# Designing a nanobody against a Chitinophaga acyl-carrier-protein hydrolase

The target is medium-chain acyl-[acyl-carrier-protein] hydrolase from Chitinophaga.

Target sequence: MRINGVQLFIFPHAGGSEVSYVPVEKALLPETVASAICYAGRGRRIREPFQKDMNAMAMDCMSIVREKRKAGLPLVFLGHSLGALIAFETMNYMRRYDMELPELVFFSGRKGPAVAEKKNRSLLSDRELLAHLAIMGGIPDSFLEHPDFLSFYLPIIRNDLRLNDTYCYQQQEPFDIPFVVMNGVEDEHVGTEPALTWKEHTRAACYEEWLEGNHFYFSDTAVFCQTLSRYFSMHFPHLQLPRFKEFI

Starting nanobody, numbered sequentially: QVQLVETGGGLVQAGGSLRLSCAASGSTENLQIMGWFRQAPGKEREFVATIILRSDRTYYADSVKGRFTISRDNGKNMVYLQMHSLKPEDTAIYYCAAAYDILFNKEEDYQYWGQGTQVTVSS

This is the structural model for those sequences.
């Protein structure tokens, strides 16, 4: 069997899991072997303790990438929101341990790691946190009153926000990897110039993409995956995939 | 990895009853939901019922409330759909589905799917 595609690891947002990105994974098949990373404390790992800090999280993600890496496919990362930060720090650990780095990285829904954030969202009351989540648009209104939602999701989301709130950026050498900075036009979290905040972290190209939508703009799966596929065609032109022909 | 196998489908007259079973095997320890979808000929797959495994709370599509009951066997990875007062419009392939997450209304909320079992309700 001939393998013709890329391997994509998706680093989920706060509270996200493998399930959150199933539509994206399905839409990219068969050309892309995509999988969302399952962080400790949720999904099939729900009985594992949460990672203590960003360093522990990045090391755990590095181990998952090592375990699941498929030889012969170009490696690509995509991180959304908190997952953009986790992906960035995972790449730092991978470089430190002499692992093969991704050849292309998408950073979605977040400013670069050096931008200070003063929010203490992990310290909000349950009610305040739910109000913020509703405004961001990532949870259907029908689930905001769901009894199991509070007991299941809030601890996970609060812990994931704690990783962001306690993150201390340490300057590292820029990468030599092209970055694609993708955001929703209605996402107030990312400000007006998010690509500039990422550009200093690579010596290669840093592209900027704005798509219709809010912080969870990738829920328009067709447009989101079409954009990803365009960059796959640009950076891996030797791959002759049927889907890539539709965009040329 | 989770495997789901449905049993109990068949032909039944309108007004009759049928019980579907779903056996889960593999990495089932941390599943959070198991549920049922159905697909009538020429239509999209639609939500029928789900059970939240951590709380035993159940949820139903409006079209089946009061007629269908989802339940499970705590000592086994078995989920059941008891169907009463069946109508010809209930004719469909019924699929068992499962996930490690607790959102449940949409097909994309589920990670694992069975092969389906045919239910035919004759008028």
């Amino acid at each position: 069997m001939r393998i013709n595609g890329v391997q994509l690891f998706i680093f989920p947002h706060a509270g996200g899991s493998e399930v959150s990105y199933v539509p994206v994974e399905k839409a990219l098949l068969p050309e892309t072997v995509a999988s969302a990373i399952c962080y400790a404390g949720r999904g099939r790992r729900i009985r594992e303790p949460f990672q203590k800090d960003m360093n522990a999280m990045a090391m755990d993600c590095m181990s998952i990438v090592r375990e699941k890496r498929k030889a012969g496919l170009p490696l690509v990362f995509l991180g959304h929101s908190l997952g953009a930060l986790i992906a960035f720090e995972t790449m730092n650990y991978m470089r430190r341990y002499d692992m093969e780095l991704p050849e292309l990285v998408f950073f979605s829904g977040r400013k670069g790691p050096a931008v200070a954030e003063k929010k203490n969202r992990s310290l909000l009351s349950d009610r305040e946190l739910l109000a913020h989540l509703a405004i961001m648009g990532g949870i259907p209104d029908s689930f905001l009153e769901h009894p199991d939602f509070l007991s299941f999701y809030l601890p996970i989301i609060r812990n994931d926000l704690r990783l962001n709130d306690t993150y201390c950026y340490q300057q590292q050498e820029p990468f030599d990897i092209p970055f694609v900075v993708m955001n929703g036009v209605e996402d107030e979290h990312v400000g007006t110039e998010p690509a500039l905040t990422w550009k200093e972290h690579t010596r290669a190209a840093c592209y900027e993409e704005w798509l219709e939508g809010n912080h969870f703009y990738f829920s328009d799966t067709a447009v989101f995956c079409q954009t990803l596929s365009r960059y796959f065609s640009m950076h891996f032109p030797h791959l002759q995939l049927p889907r890539f022909k539709e965009f040329i | 990895q989770v495997q789901l196998v449905e049993t109990g489908g068949g032909l039944v007259q309108a007004g009759g009853s049928l019980r579907l079973s779903c056996a889960a095997s593999g990495s089932t320890e941390n599943l959070q939901i198991m549920g049922w979808f159905r697909q009538a000929p020429g239509k999209e797959r639609e939500f029928v019922a789900t059970i939240i495994l951590r709380s035993d709370r159940t949820y139903y599509a409006d079209s089946v409330k009061g007629r269908f009951t989802i339940s499970r066997d705590n000592g086994k990875n078995m989920v059941y759909l008891q169907m009463h007062s069946l109508k010809p419009e209930d004719t469909a392939i019924y699929y068992c589905a499962a996930a490690y997450d607790i959102l449940f209304n949409k097909e994309e909320d589920y990670q694992y799917w069975g092969q389906g079992t045919q239910v035919t309700v004759s008028s």

Every structure and binding effect described here is computed rather than measured.

## Design 1

Ile52Phe + Arg54Gly + Asp101Phe + Phe104Leu is predicted to bind far worse than the starting nanobody, which remains the baseline. In that baseline, Asp101 in CDR3 hydrogen-bonds to target Ser17 and Tyr153, which a phenylalanine side chain cannot do. The other changes alter residues lying against target Asp148, Phe152, Phe143 and His146. The variant has no reliable pose, so the lost hydrogen bonds are only one plausible cause.

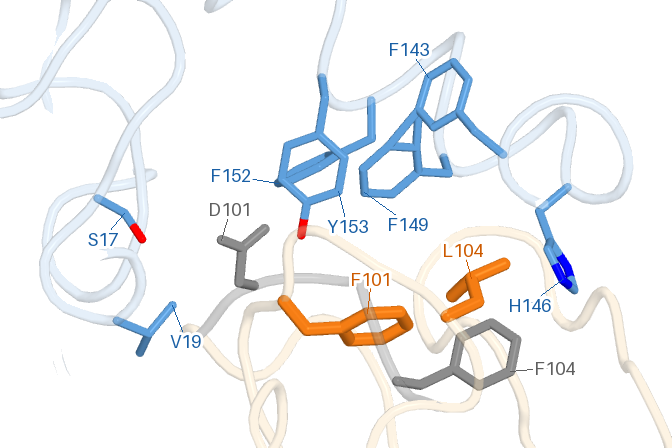
Asp101Phe and Phe104Leu near target Ser17, Phe143 and Tyr153, with old side chains gray, new ones orange and target residues blue. Dashes in these pictures mark polar contacts in a single prediction; the text counts only contacts that most of the models share.

## Design 2

With Ser55Gly + Tyr100Asn + Phe104Arg + Glu108Gln, predicted binding is far worse, and the baseline stays. Glycine removes the hydroxyl that bonds to target Asp148. Also gone are the rings resting on target Gly43 and Arg44 (from position 100) and Phe143 and His146 (from 104). Any of these losses could matter, but no dependable complex emerges to inspect.

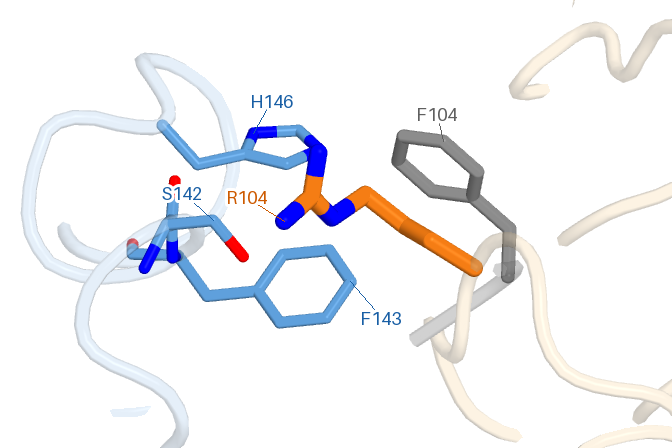
Phe104Arg, overlaid on the baseline pose, beside target Phe143 and His146.

## Design 3

Ala99Gly is predicted to bind better and becomes the baseline. Neither residue at this CDR3 position holds a steady contact with the target. Elsewhere, binder Phe104, Asn105 and Glu108 lose their contacts with target His146, Phe143 and Pro23, respectively. The contacts therefore don't explain the gain, though glycine may let the loop adopt a more comfortable backbone shape.

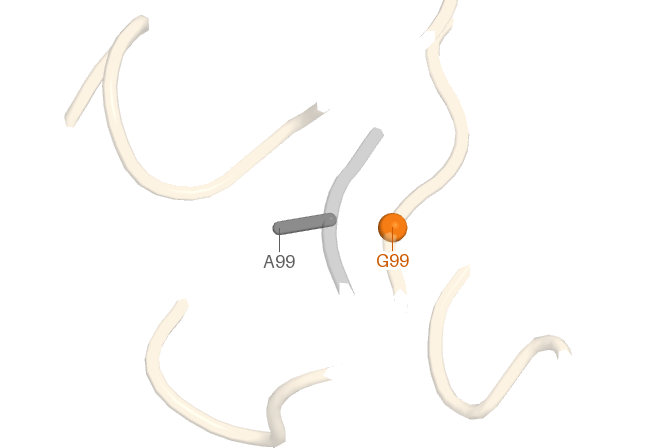
Ala99Gly, with no target residue near enough to draw.

## Design 4

Arg54Ile, in CDR2, is predicted to bind worse and is dropped. Arginine lies against target Phe152, whereas isoleucine finds no lasting partner. A long, flexible side chain probably reaches this ring where a short, branched one cannot, so being more hydrophobic is not enough.

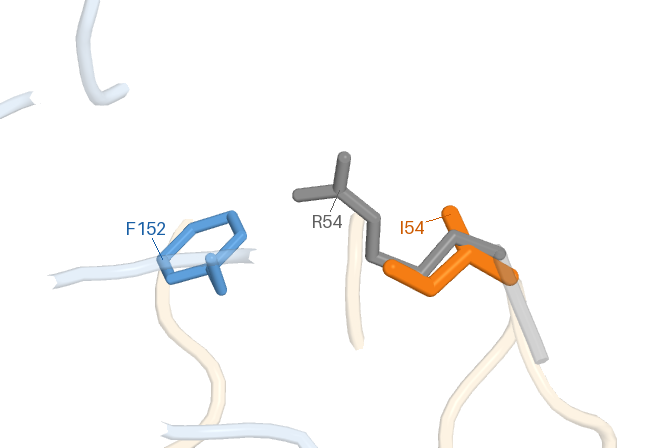
Arg54Ile beside target Phe152.

## Design 5

The CDR1 change Gln32Met makes predicted binding worse, so glutamine stays. Both side chains touch target Phe152, and the variant even adds a hydrogen bond from binder Tyr100 to target Arg44 and restores binder Asn105's contact with target Phe143. Nothing in these contacts accounts for the decline.

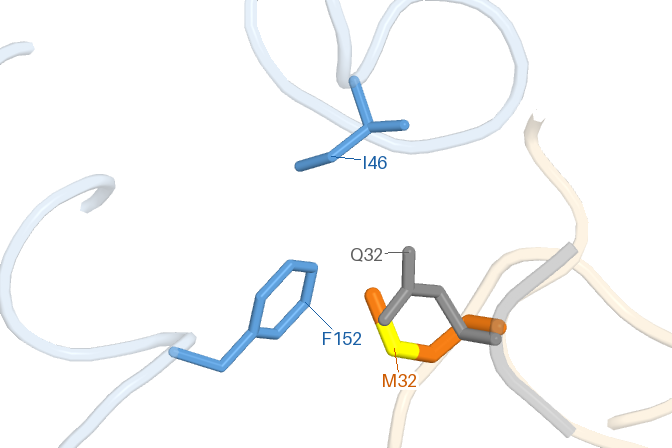
Gln32Met with target Ile46 and Phe152.

## Design 6

Ile52Ser + Phe104Ile is predicted to bind far worse and is discarded. In the baseline, Ile52 sits against target Asp148 and Phe104 against target Phe143. Serine offers less packing surface, and isoleucine gives up an aromatic pairing. Either could explain why the variant cannot be placed with confidence.

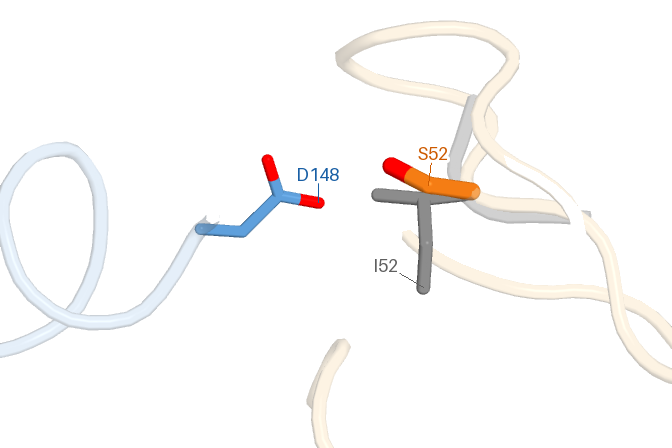
Ile52Ser next to target Asp148.

## Design 7

Together, Tyr59Phe + Glu108Tyr give a nanobody predicted to bind better, and both carry forward. Position 59 in CDR2 still meets target His146 without its hydroxyl. In CDR3, Glu108 touches target Val22, while tyrosine covers both Val22 and Pro23. A ring plausibly suits that nonpolar helical patch better than a carboxylate, although neither change is tested alone.

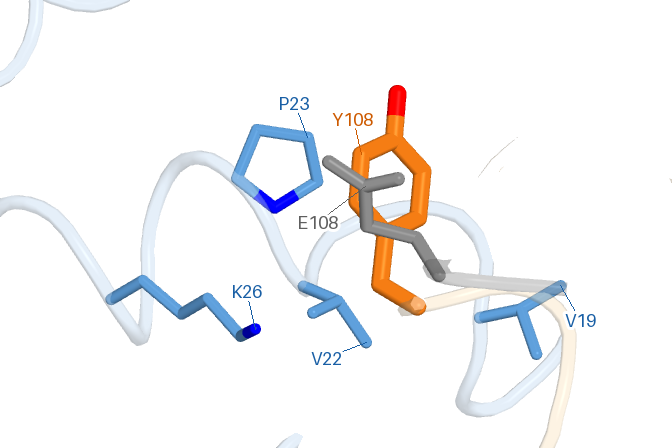
Glu108Tyr near target Val19, Val22, Pro23 and Lys26.

## Design 8

For Asn30Leu + Leu103His, the prediction is far worse binding, and neither is kept. Asn30 in CDR1 hydrogen-bonds to target Arg47 and the backbone of Arg44; leucine is similar in size but cannot make those bonds. Histidine, meanwhile, puts a polar ring where Leu103 meets target Phe143. With no trustworthy pose for the variant, both remain suspects.

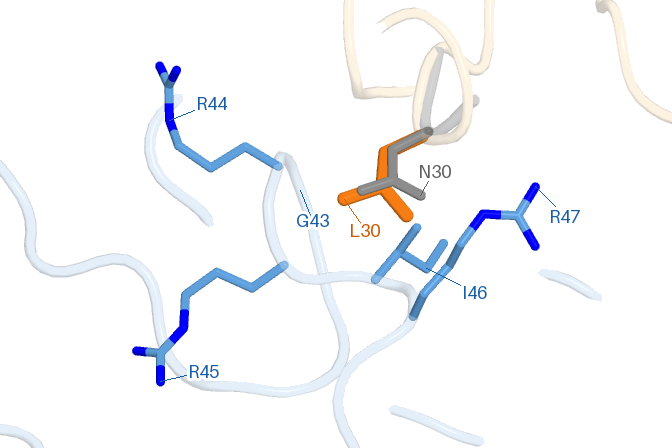
Asn30Leu, superimposed on the baseline pose, by target Arg44, Ile46 and Arg47.

## Design 9

Arg57Ser + Tyr100Phe + Asp101Glu + Asp109Ile is predicted to bind better, and the whole set joins the baseline. Position 57 trades a salt bridge with target Asp148 for a hydrogen bond and leaves target Pro147. Phe100 keeps the contact with target Gly43 and Arg44, and Glu101 preserves the hydrogen bonds to target Ser17 and Tyr153. Position 109 only grazes target Val19 either way.

The backbone of binder Ile102 also gains a hydrogen bond to target Tyr153. The longer glutamate may let CDR3 settle differently, but the credit belongs to the group.

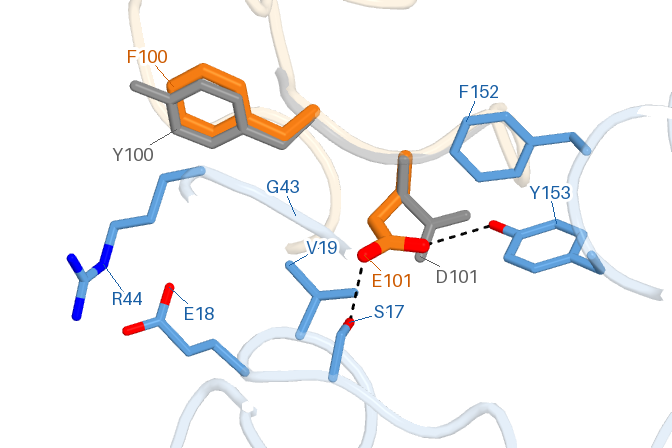
Asp101Glu and Tyr100Phe among target Ser17, Val19, Gly43, Arg44 and Tyr153.

## Design 10

Glu29Leu is predicted to bind about the same, so Glu29 stays. Both residues lean on target Arg47 and hydrogen-bond to it through their own backbone. That suggests the negative charge is dispensable in this baseline.

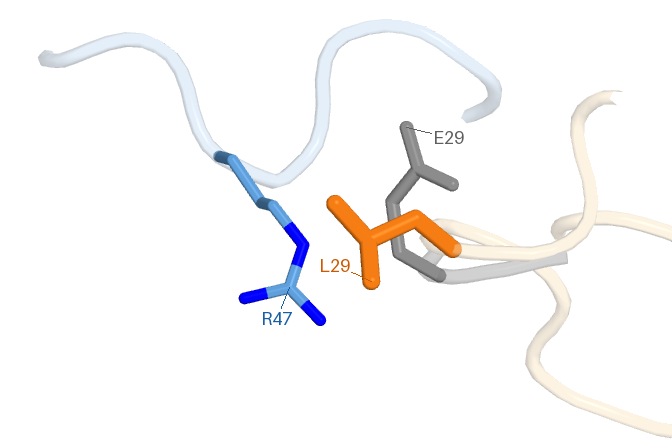
Glu29Leu beside target Arg47.

## Design 11

Predicted binding is far worse with Asn30Asp + Ile52Asp + Phe59Tyr + Ile102Tyr, leaving the baseline unchanged. No convincing pose results, but the old contacts suggest problems. Asp52 would put a negative charge beside target Asp148, and Asp30 lacks asparagine's side-chain hydrogen-bond donor. Tyrosine may also be too large for the space Ile102 fills among target Phe143, Asp148, Phe152 and Tyr153.

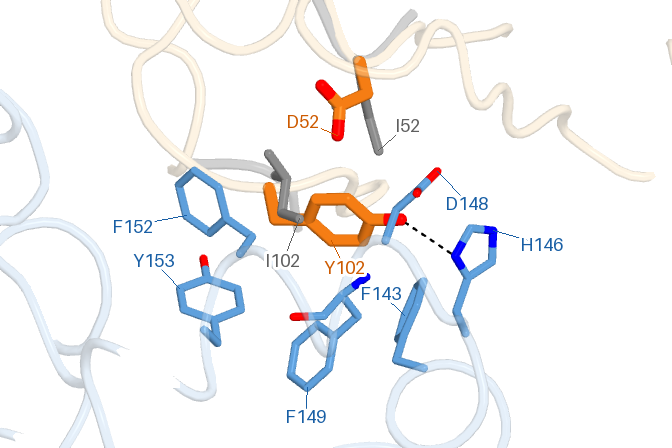
Ile102Tyr and Ile52Asp with target Phe143, Asp148, Phe152 and Tyr153.

## Design 12

The reversion Phe100Tyr leaves predicted binding essentially unchanged, and the baseline keeps phenylalanine. Either ring rests on target Gly43 and Arg44. The hydroxyl appears to matter little, so the gain in design 9 probably comes from its other changes.

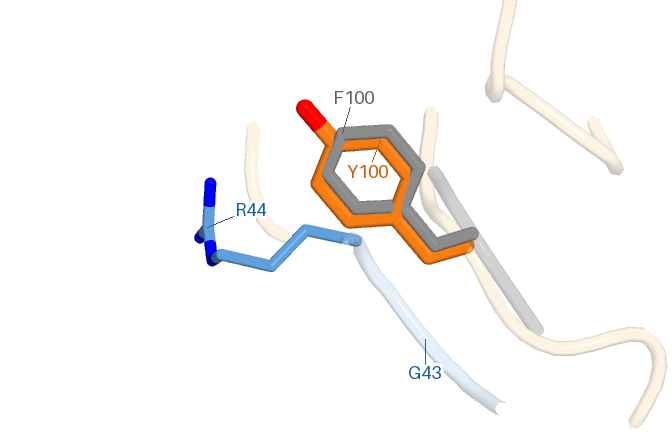
Phe100Tyr against target Gly43 and Arg44.

## Design 13

Glu29Lys + Ile52Lys + Arg54Gly + Ser57Lys is predicted to bind far worse and is set aside. Lys52 forms a salt bridge with target Asp148, but that aspartate loses its hydrogen bonds from binder positions 55 and 57. Gly54 no longer reaches target Phe152, and Lys29 retains only the backbone bond to target Arg47. The new charge pair apparently cannot make up for these losses.

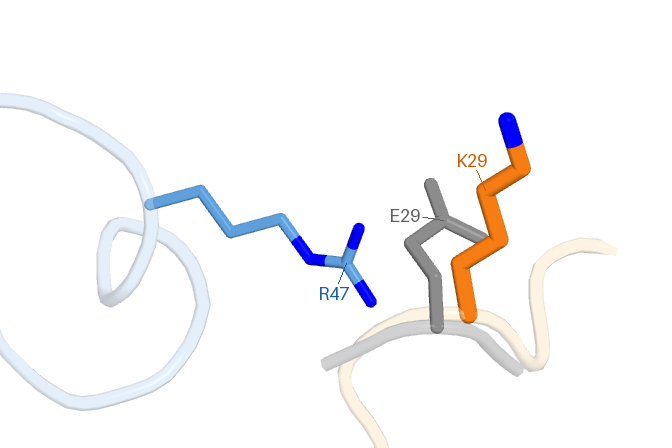
Glu29Lys next to target Arg47.

## Design 14

With Glu29Arg + Tyr108Arg + Ile109Gln + Gln111Lys, the nanobody is predicted to bind worse, so the baseline holds. Arg29 keeps its contacts with target Arg47 but brings like charges together. Arg108 touches target Pro23 and gives up Val22. Positions 109 and 111 have little contact before or after, making repulsion and reduced helix coverage the likelier causes.

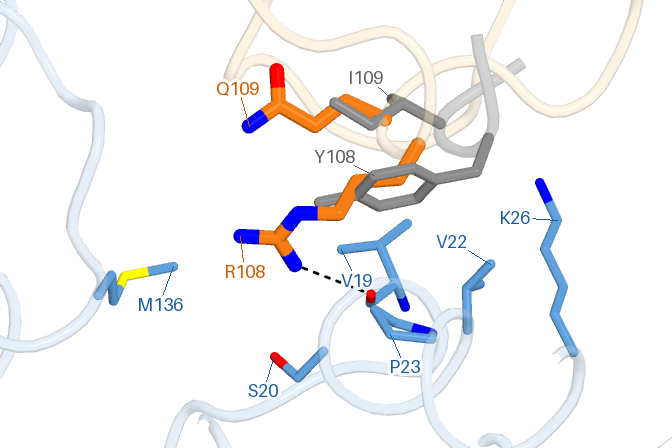
Tyr108Arg and Ile109Gln near target Val19, Val22 and Pro23.

## What this target wants

The best nanobody is design 9, carrying Arg57Ser + Tyr59Phe + Ala99Gly + Tyr100Phe + Asp101Glu + Glu108Tyr + Asp109Ile. It is predicted to bind far better than the start, with moderate confidence in the modelled interface.

Final sequence: QVQLVETGGGLVQAGGSLRLSCAASGSTENLQIMGWFRQAPGKEREFVATIILRSDSTFYADSVKGRFTISRDNGKNMVYLQMHSLKPEDTAIYYCAAGFEILFNKEYIYQYWGQGTQVTVSS

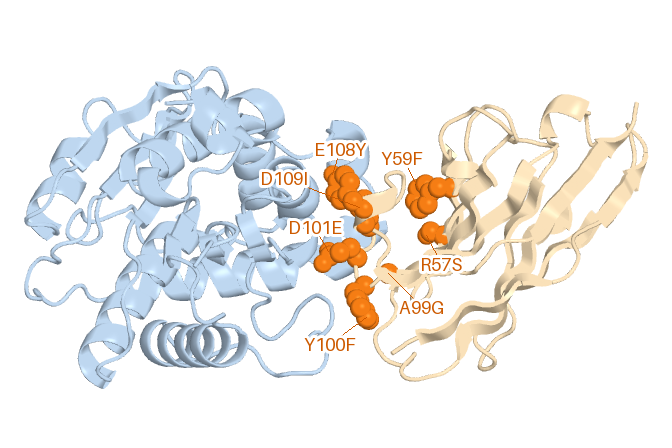
The final complex, with the target pale blue, the binder pale orange and changed side chains as orange spheres.

In CDR3, the predictions favor glycine at 99, either phenylalanine or tyrosine at 100, and an acidic residue at 101 bonding to target Ser17 and Tyr153. Aliphatic Ile102 and Leu103 meet the target's aromatic cluster around Phe143 and Tyr153, while Tyr108 covers target Val22 and Pro23.

In the other loops, they favor Asn30 bonding to target Arg44 and Arg47, Gln32 and Arg54 against target Phe152, and a ring at 59 by target His146. Around target Asp148, the preferred arrangement is Ile52 with serines at 55 and 57.

The predictions argue directly against isoleucine at 54 and methionine at 32. On the weaker evidence of combined changes, they also discourage positive charge at 29, loss of hydrogen bonding at 30 or 101, and replacing Ile52 or Phe104, even though Phe104 has no steady target contact in the final model.